# Nanobody substitutions against a FlgD Ig-like domain-containing protein

The target is a bacterial FlgD Ig-like domain-containing protein.

Target sequence: MKRYAWAVLGLGLRAAGAAVSGAWGQTPPPVVELKQNYPNPFNPATTIPFALSGELFANGHRPRVTLKIYNVLAQLVVVPILQGTGEPLDNLELTCSSPSGCAYSAYWDGNVPRTGEQAASGVYLYQLTVDGRRYTKKMIVMK

Starting nanobody, numbered sequentially along the chain: DVQLVESGGGLVQPGGSLRLSCAASESISSDDIRAWYRQGPGEQRELVAVIFDDGFTFYADSVKGRFTISRDNAKNMVYLLMSNLRPEDTAVYYCNRSIDGPWGQGTQVTVSS

Co-folded model of the target and the binder:
């Protein structure tokens, strides 16, 4: 029986950083962790951190990641970019060379592409989707 | 898979009240929202009310002051108390723990004079 081989493109940039593990006395981190944006409240820009554990990348898997920002009427406002690459987080395949996982950040400059204007003061929702699983938090624009 | 089942809809006269219930098959995560949506005849689905894990609530302008969202996390329940109902509140009401689905069967609310 013939089997299709999966090609793994391993030209990854190593994440730089001195990580200190605080694993003793702590619960294990979740497989996907959507973190609170900072600053929050914000004007005009914010960073949305999230982390993916190494098990999401097992067997050469590349998780597909979407991040969308909505107003409280559940209308799409923007798809922010992945910090470092500038690629929109729209079904974007991510890679990670660390067995423990990787940390990522999305960036939103507060501009609403549909209108060309800065976001109004108020509550917004951001939803991370990783391989179909959804994680949602709120953030506050305060002009 | 968390299953969400809506109930409590019915026929009511204008000015009446109903309480909708949403039963979840397991606990809803702090990373989920708890929300009610509705879809009227020939209309797009719209957000009606949301309650966040920290207790913050938001309501659509059309229902503000008349509807109250609440939750009982120990029972895996979300509620929508609807007061002073109007014919324009006629819709299928859905609960959800996200913004874009998946969607259940919903519960029909009909307000007729």
């Amino acid at each position: 029986m013939k089997r299709y081989a999966w090609a793994v493109l391993g030209l990854g940039l190593r994440a730089a950083g001195a990580a200190v593990s605080g694993a003793w006395g702590q619960t294990p981190p979740p497989v996907v962790e959507l973190k609170q944006n900072y600053p929050n409240p914000f004007n005009p820009a914010t960073t949305i951190p999230f982390a993916l554990s190494g098990e999401l990348f097992a067997n050469g898997h590349r998780p597909r990641v979407t991040l969308k920002i909505y107003n409280v009427l559940a209308q799409l406002v923007v798809v922010p970019i992945l910090q470092g690459t500038g690629e929109p987080l729209d079904n974007l395949e991510l890679t990670c060379s660390s067995p423990s996982g990787c940390a990522y950040s999305a960036y939103w400059d507060g501009n609403v592409p549909r209108t060309g204007e800065q976001a109004a003061s108020g509550v917004y929702l951001y939803q991370l989707t990783v391989d179909g699983r959804r994680y949602t938090k709120k953030m506050i624009v305060m002009k | 898979d968390v299953q969400l089942v809506e109930s409590g809809g019915g026929l009511v006269q204008p000015g009446g009240s109903l309480r909708l219930s949403c039963a979840a098959s397991e606990s809803i995560s702090s990373d989920d929202i708890r929300a009610w949506y509705r879809q009227g005849p020939g209309e797009q689905r719209e957000l009606v009310a949301v309650i966040f894990d920290d207790g913050f609530t938001f309501y659509a302008d059309s229902v503000k002051g008349r509807f109250t969202i609440s939750r009982d996390n120990a029972k895996n329940m979300v509620y929508l108390l609807m007061s002073n109902l109007r014919p324009e509140d006629t819709a299928v009401y859905y609960c959800n723990r996200s913004i874009d689905g998946p969607w259940g069967q919903g519960t029909q609310v009909t307000v007729s004079s």

Every structure and binding outcome described here is a computational prediction, and none has been measured.

## 1. D31R/F52L/D54E

The triple mutant D31R/F52L/D54E underperforms the starting nanobody in silico and is set aside. Originally, Asp31 in CDR1 and Asp54 in CDR2 form salt bridges with target Lys137 and Lys138, respectively, while binder Phe52 rests against target Leu125 and Lys138. The mutant has no reliably predicted binding position. Arg31 may be repelled by Lys137, but the three effects cannot be separated.

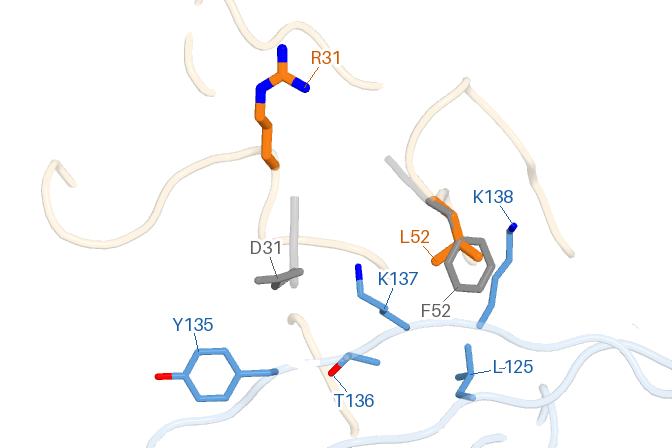
F52L and D31R overlaid on the starting pose near target Leu125, Tyr135, Lys137 and Lys138, with old side chains gray, new ones orange and target residues blue. Here and below, any dashes link polar atoms that lie close in one sampled model; a bond that most other predictions lack is treated as absent in the text.

## 2. F56I

F56I is predicted to bind more weakly, so the starting nanobody remains the parent sequence. Phe56 in CDR2 lies against target Val123 and Lys138; with isoleucine there, the complex becomes uncertain. A flat ring probably covers the hydrocarbon part of the lysine better than a shorter, branched side chain.

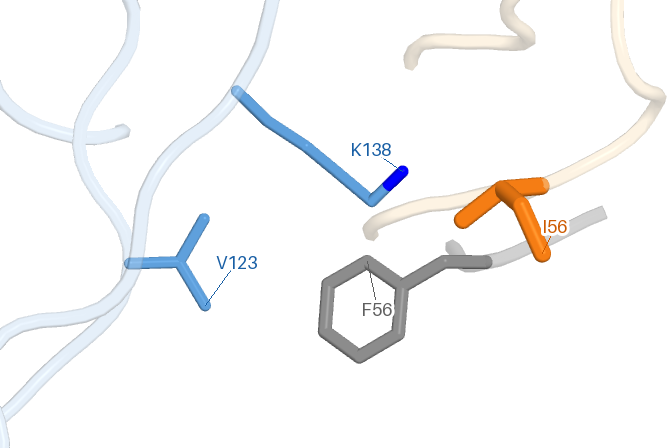
F56I beside target Val123 and Lys138.

## 3. F52D/F58W/D100L

With F52D/F58W/D100L, the modelled interface deteriorates, and nothing is kept. Aspartate puts a charge where Phe52 meets target Leu125, and tryptophan enlarges the ring facing target Val72 and Leu73. In CDR3, leucine cannot reproduce the hydrogen bond from Asp100 to target Gln127 or its salt bridge with Arg134. Any of these could be costly, and no dependable pose emerges to distinguish them.

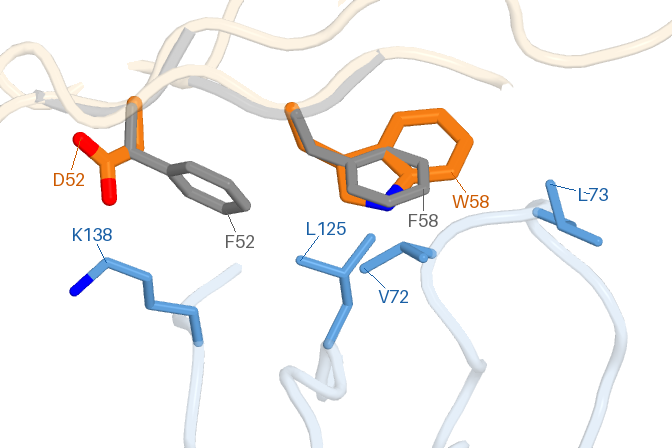
F58W and F52D overlaid on the parent pose, with target Val72, Leu73, Leu125 and Lys138.

## 4. I99T

I99T underperforms in silico and is dropped. Ile99 in CDR3 nestles among target Tyr70, Ala74, Leu125 and Gln127, and its backbone hydrogen-bonds to Gln127. The mutant cannot be placed with confidence. Threonine is smaller and more polar, so it likely fills this largely hydrophobic site poorly.

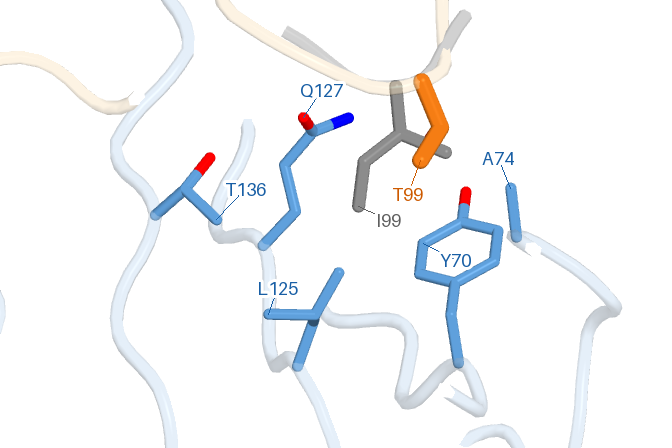
I99T overlaid on the parent pose, among target Tyr70, Ala74, Leu125 and Gln127.

## 5. F52Y

Predicted binding is weaker with F52Y, and Phe52 stays. The substitution adds only a hydroxyl to the ring that meets target Leu125 and Lys138, yet the binding geometry becomes unreliable. The site may lack room or a hydrogen-bonding partner for that group.

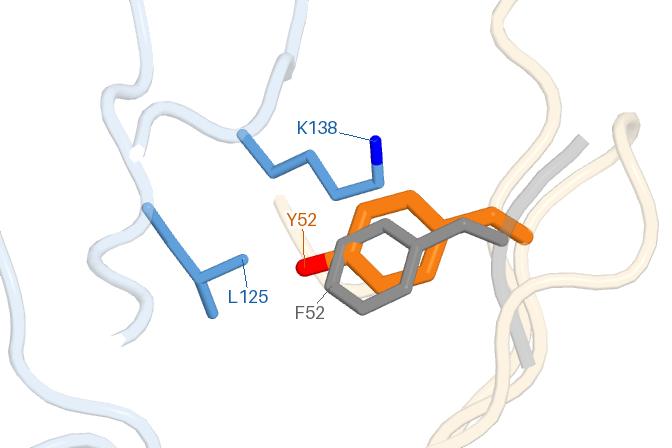
F52Y overlaid on the parent pose, beside target Leu125 and Lys138.

## 6. F58I

F58I is predicted to bind more tightly, and this mutant becomes the parent sequence. Phe58 in CDR2 touches target loop residues Val72 and Leu73. Ile58 keeps Val72 and exchanges Leu73 for Val123 on a target strand. A compact aliphatic side chain may fit better between the two valines. The gain comes despite the loss of a hydrogen bond from the binder's Gly101 backbone to target Arg134.

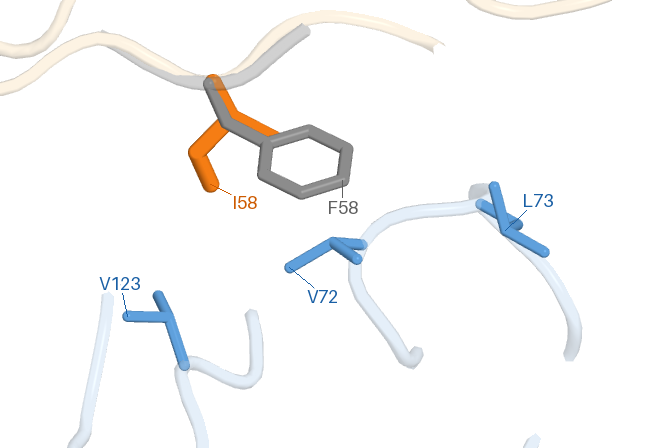
F58I with target Val72, Leu73 and Val123.

## 7. I33M/F56M/S98D

The modelled interface deteriorates sharply with I33M/F56M/S98D, leaving the parent sequence as it is. In the parent, Ile33 contacts target Thr136, Phe56 contacts Val123 and Lys138, and Ser98 contacts Arg134. All three CDRs change at once and no trustworthy pose results, so this mutant alone cannot show which substitution is responsible.

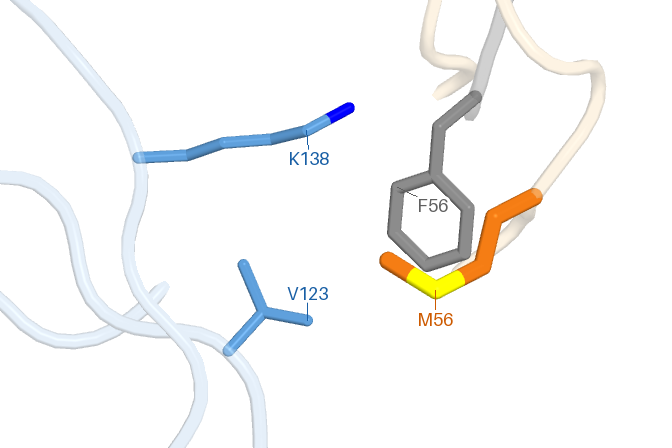
F56M, one of the three substitutions, near target Val123 and Lys138.

## 8. I33M

On its own, I33M outperforms the parent sequence in silico and is carried forward alongside F58I. Met33 in CDR1 sits against target Thr136, as isoleucine does. The binder's Gly101 regains its backbone hydrogen bond to target Arg134, while Asp31 loses its backbone bond to Thr136. Flexible methionine may let the loops settle differently, but these contacts do not clearly explain the improvement.

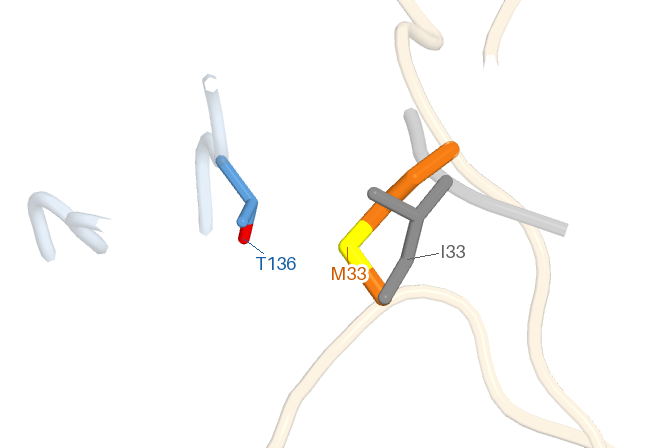
I33M beside target Thr136.

## 9. F52L

F52L alone is predicted to bind more weakly and is not retained. Leu52 still reaches target Lys138 but loses Leu125. Binder Ile99 also loses contact with Leu125 and Gln127, including its backbone hydrogen bond. New contacts from binder Ile58, Ser98 and Asp100 to target Leu125, Arg134 and Lys68, respectively, do not compensate. The phenyl ring appears both to cover Leu125 and to help keep CDR3 seated.

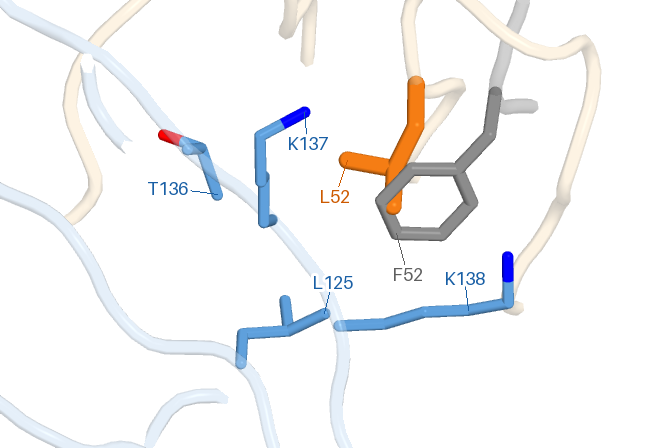
F52L with target Leu125, Thr136, Lys137 and Lys138.

## 10. I99M

I99M leaves predicted binding essentially unchanged, so the parent sequence keeps Ile99. Methionine meets the same target residues, Tyr70, Ala74, Leu125 and Gln127, and preserves the backbone hydrogen bond to Gln127. Taken with I99T, this suggests that sufficient hydrophobic bulk matters more here than branching.

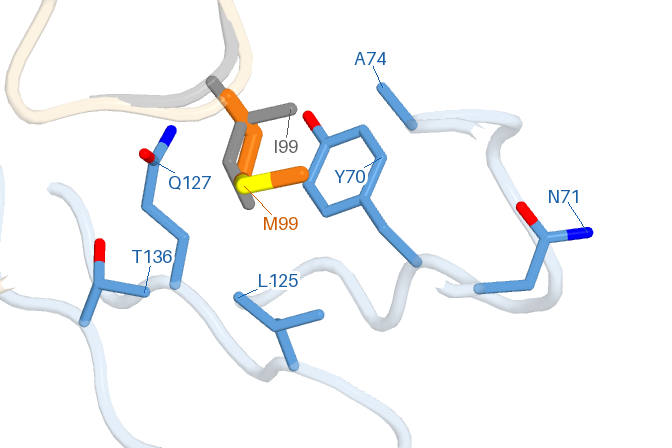
I99M among target Tyr70, Ala74, Leu125 and Gln127.

## 11. S98D

S98D underperforms by a wide margin in silico and is discarded. Ser98 in CDR3 lies against target Arg134, so a salt bridge might seem likely, yet the mutant has no convincing pose. A carboxylate may fit poorly in this spot or repel the binder's nearby Asp100. This substitution could by itself account for the decline in mutant 7, although the effect of F56M remains unknown.

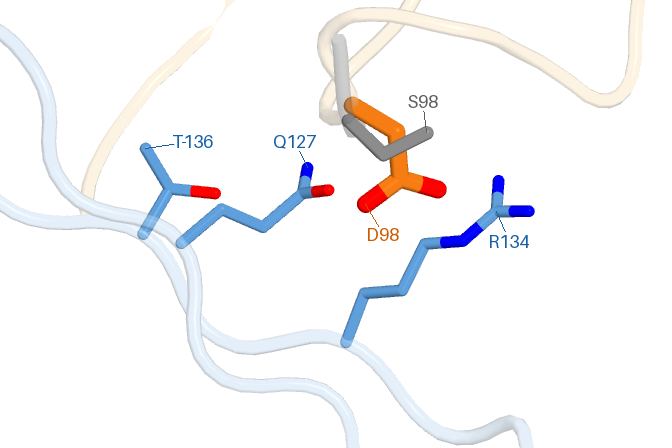
S98D near target Gln127, Arg134 and Thr136.

## 12. R97D/S98G/I99M

With R97D/S98G/I99M, the modelled interface improves greatly, and all three substitutions enter the parent sequence. Arg97 only grazes target Thr136, whereas Asp97 forms a salt bridge with Arg134. Gly98 makes little contact with the target, and Met99 preserves the interactions of Ile99.

Elsewhere, binder Ser30 gains contact with target Tyr135, Asp32 hydrogen-bonds to the Thr136 backbone, and Phe52 reaches Lys137, while Phe56 loses Val123. Reversing the charge near Arg134 is a plausible contributor, and glycine may give the loop freedom to adjust. I99M alone is neutral, but neither of the other substitutions is isolated, so the credit belongs to the combination.

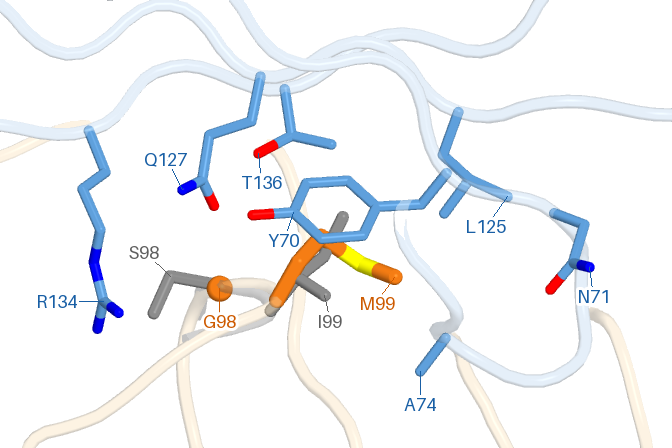
I99M and S98G with target Tyr70, Ala74, Leu125, Gln127 and Arg134.

## 13. F56Y

F56Y performs about as well as the parent sequence in silico and is not adopted. Either ring rests against target Lys138. Together with F56I, this points to a preference for an aromatic side chain at binder position 56, which tolerates a hydroxyl better than position 52 does.

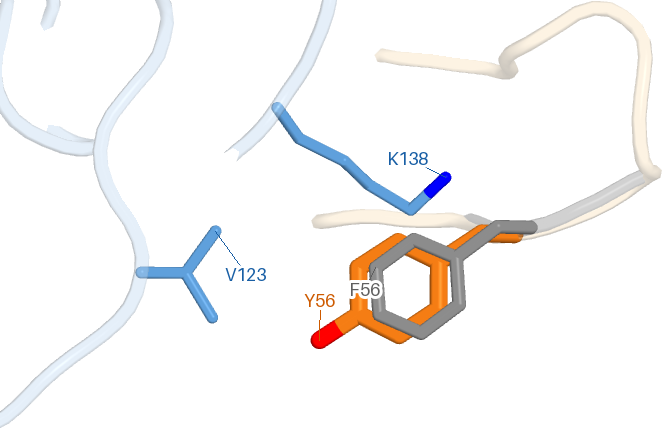
F56Y near target Val123 and Lys138.

## 14. D32P/D97R/M99I

D32P/D97R/M99I is predicted to bind far more weakly, and the parent sequence stands. Binder Asp32 contacts target Tyr135 and Thr136 and hydrogen-bonds to the latter's backbone. Proline lacks that polar side chain and constrains CDR1. Restoring Arg97 replaces a salt-bridge partner of target Arg134 with a like charge. Both seem likelier causes than M99I, given mutant 10, but the mutant's pose is too uncertain to interpret.

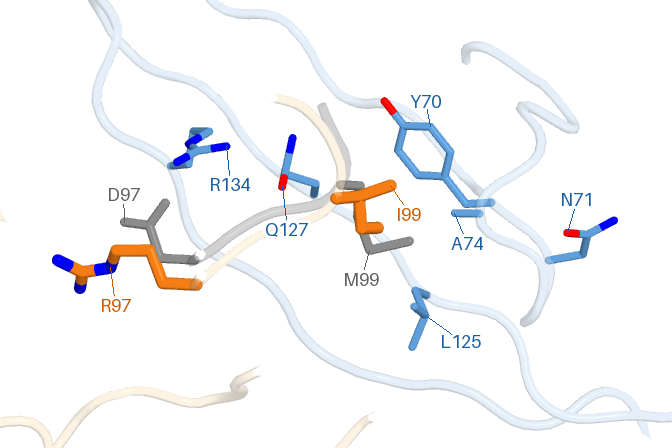
M99I and D97R with target Tyr70, Ala74, Leu125, Gln127 and Arg134.

## 15. I58D

I58D makes the modelled interface deteriorate severely and is rejected. Ile58 packs against target Val72, which aspartate scarcely reaches. Binder Asp32 also loses its packing and hydrogen bond with target Thr136, although Phe56 regains Val123. The likely cost is placing a charge against a nonpolar surface that cannot replace the water around it.

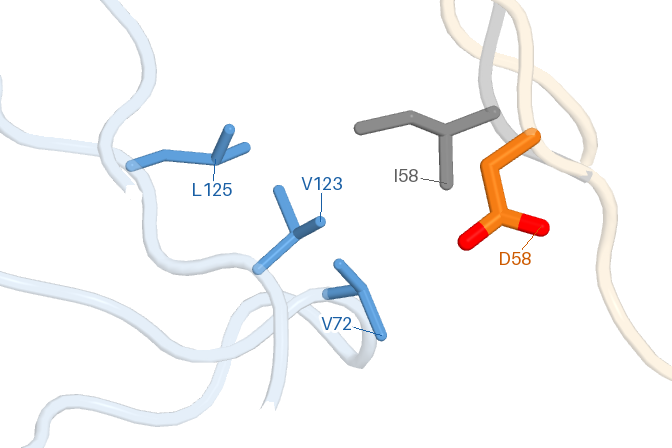
I58D near target Val72, Val123 and Leu125.

## The resulting design

The best design overall is mutant 12. It carries I33M/F58I/R97D/S98G/I99M and is predicted to bind far more tightly than the starting nanobody, with a confidently modelled interface.

Final sequence: DVQLVESGGGLVQPGGSLRLSCAASESISSDDMRAWYRQGPGEQRELVAVIFDDGFTIYADSVKGRFTISRDNAKNMVYLLMSNLRPEDTAVYYCNDGMDGPWGQGTQVTVSS

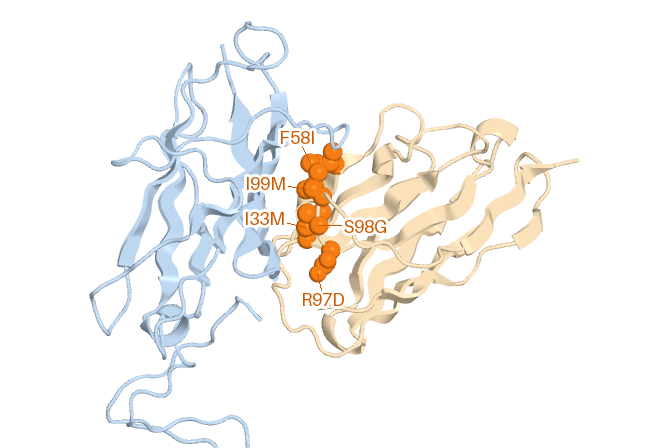
The whole final complex, with the target pale blue, the binder pale orange and the side chains that differ from the start as orange spheres.

## What the predictions favor

The predictions favor a hydrophobic core built from CDR2 and CDR3. At binder position 52, over target Leu125 and Lys138, phenylalanine does better than leucine or tyrosine. Position 56 suits phenylalanine or tyrosine against Lys138, and position 58 prefers compact, nonpolar isoleucine against Val72. Position 99 takes isoleucine or methionine among target Tyr70, Ala74, Leu125 and Gln127. In CDR1, methionine is preferred to isoleucine at position 33, against target Thr136.

Around this core, the favored design meets the target's basic residues with well-placed acids: Asp54 pairs with Lys138, and Asp97 and Asp100 with Arg134. Binder Asn96 and the Gly101 backbone also hydrogen-bond to that arginine, while Ser30 and Asp32 bond to the target strand's backbone at Arg134 and Thr136. These polar roles are inferred from the models, since none of these positions is varied alone.

The predictions disfavor aspartate at binder position 58, isoleucine at 56 and threonine at 99, and less certainly proline at 32 or arginine at 97. Position 98 is best kept small and neutral, as serine or glycine, because a nearby positive charge on the target does not guarantee that an acid will fit.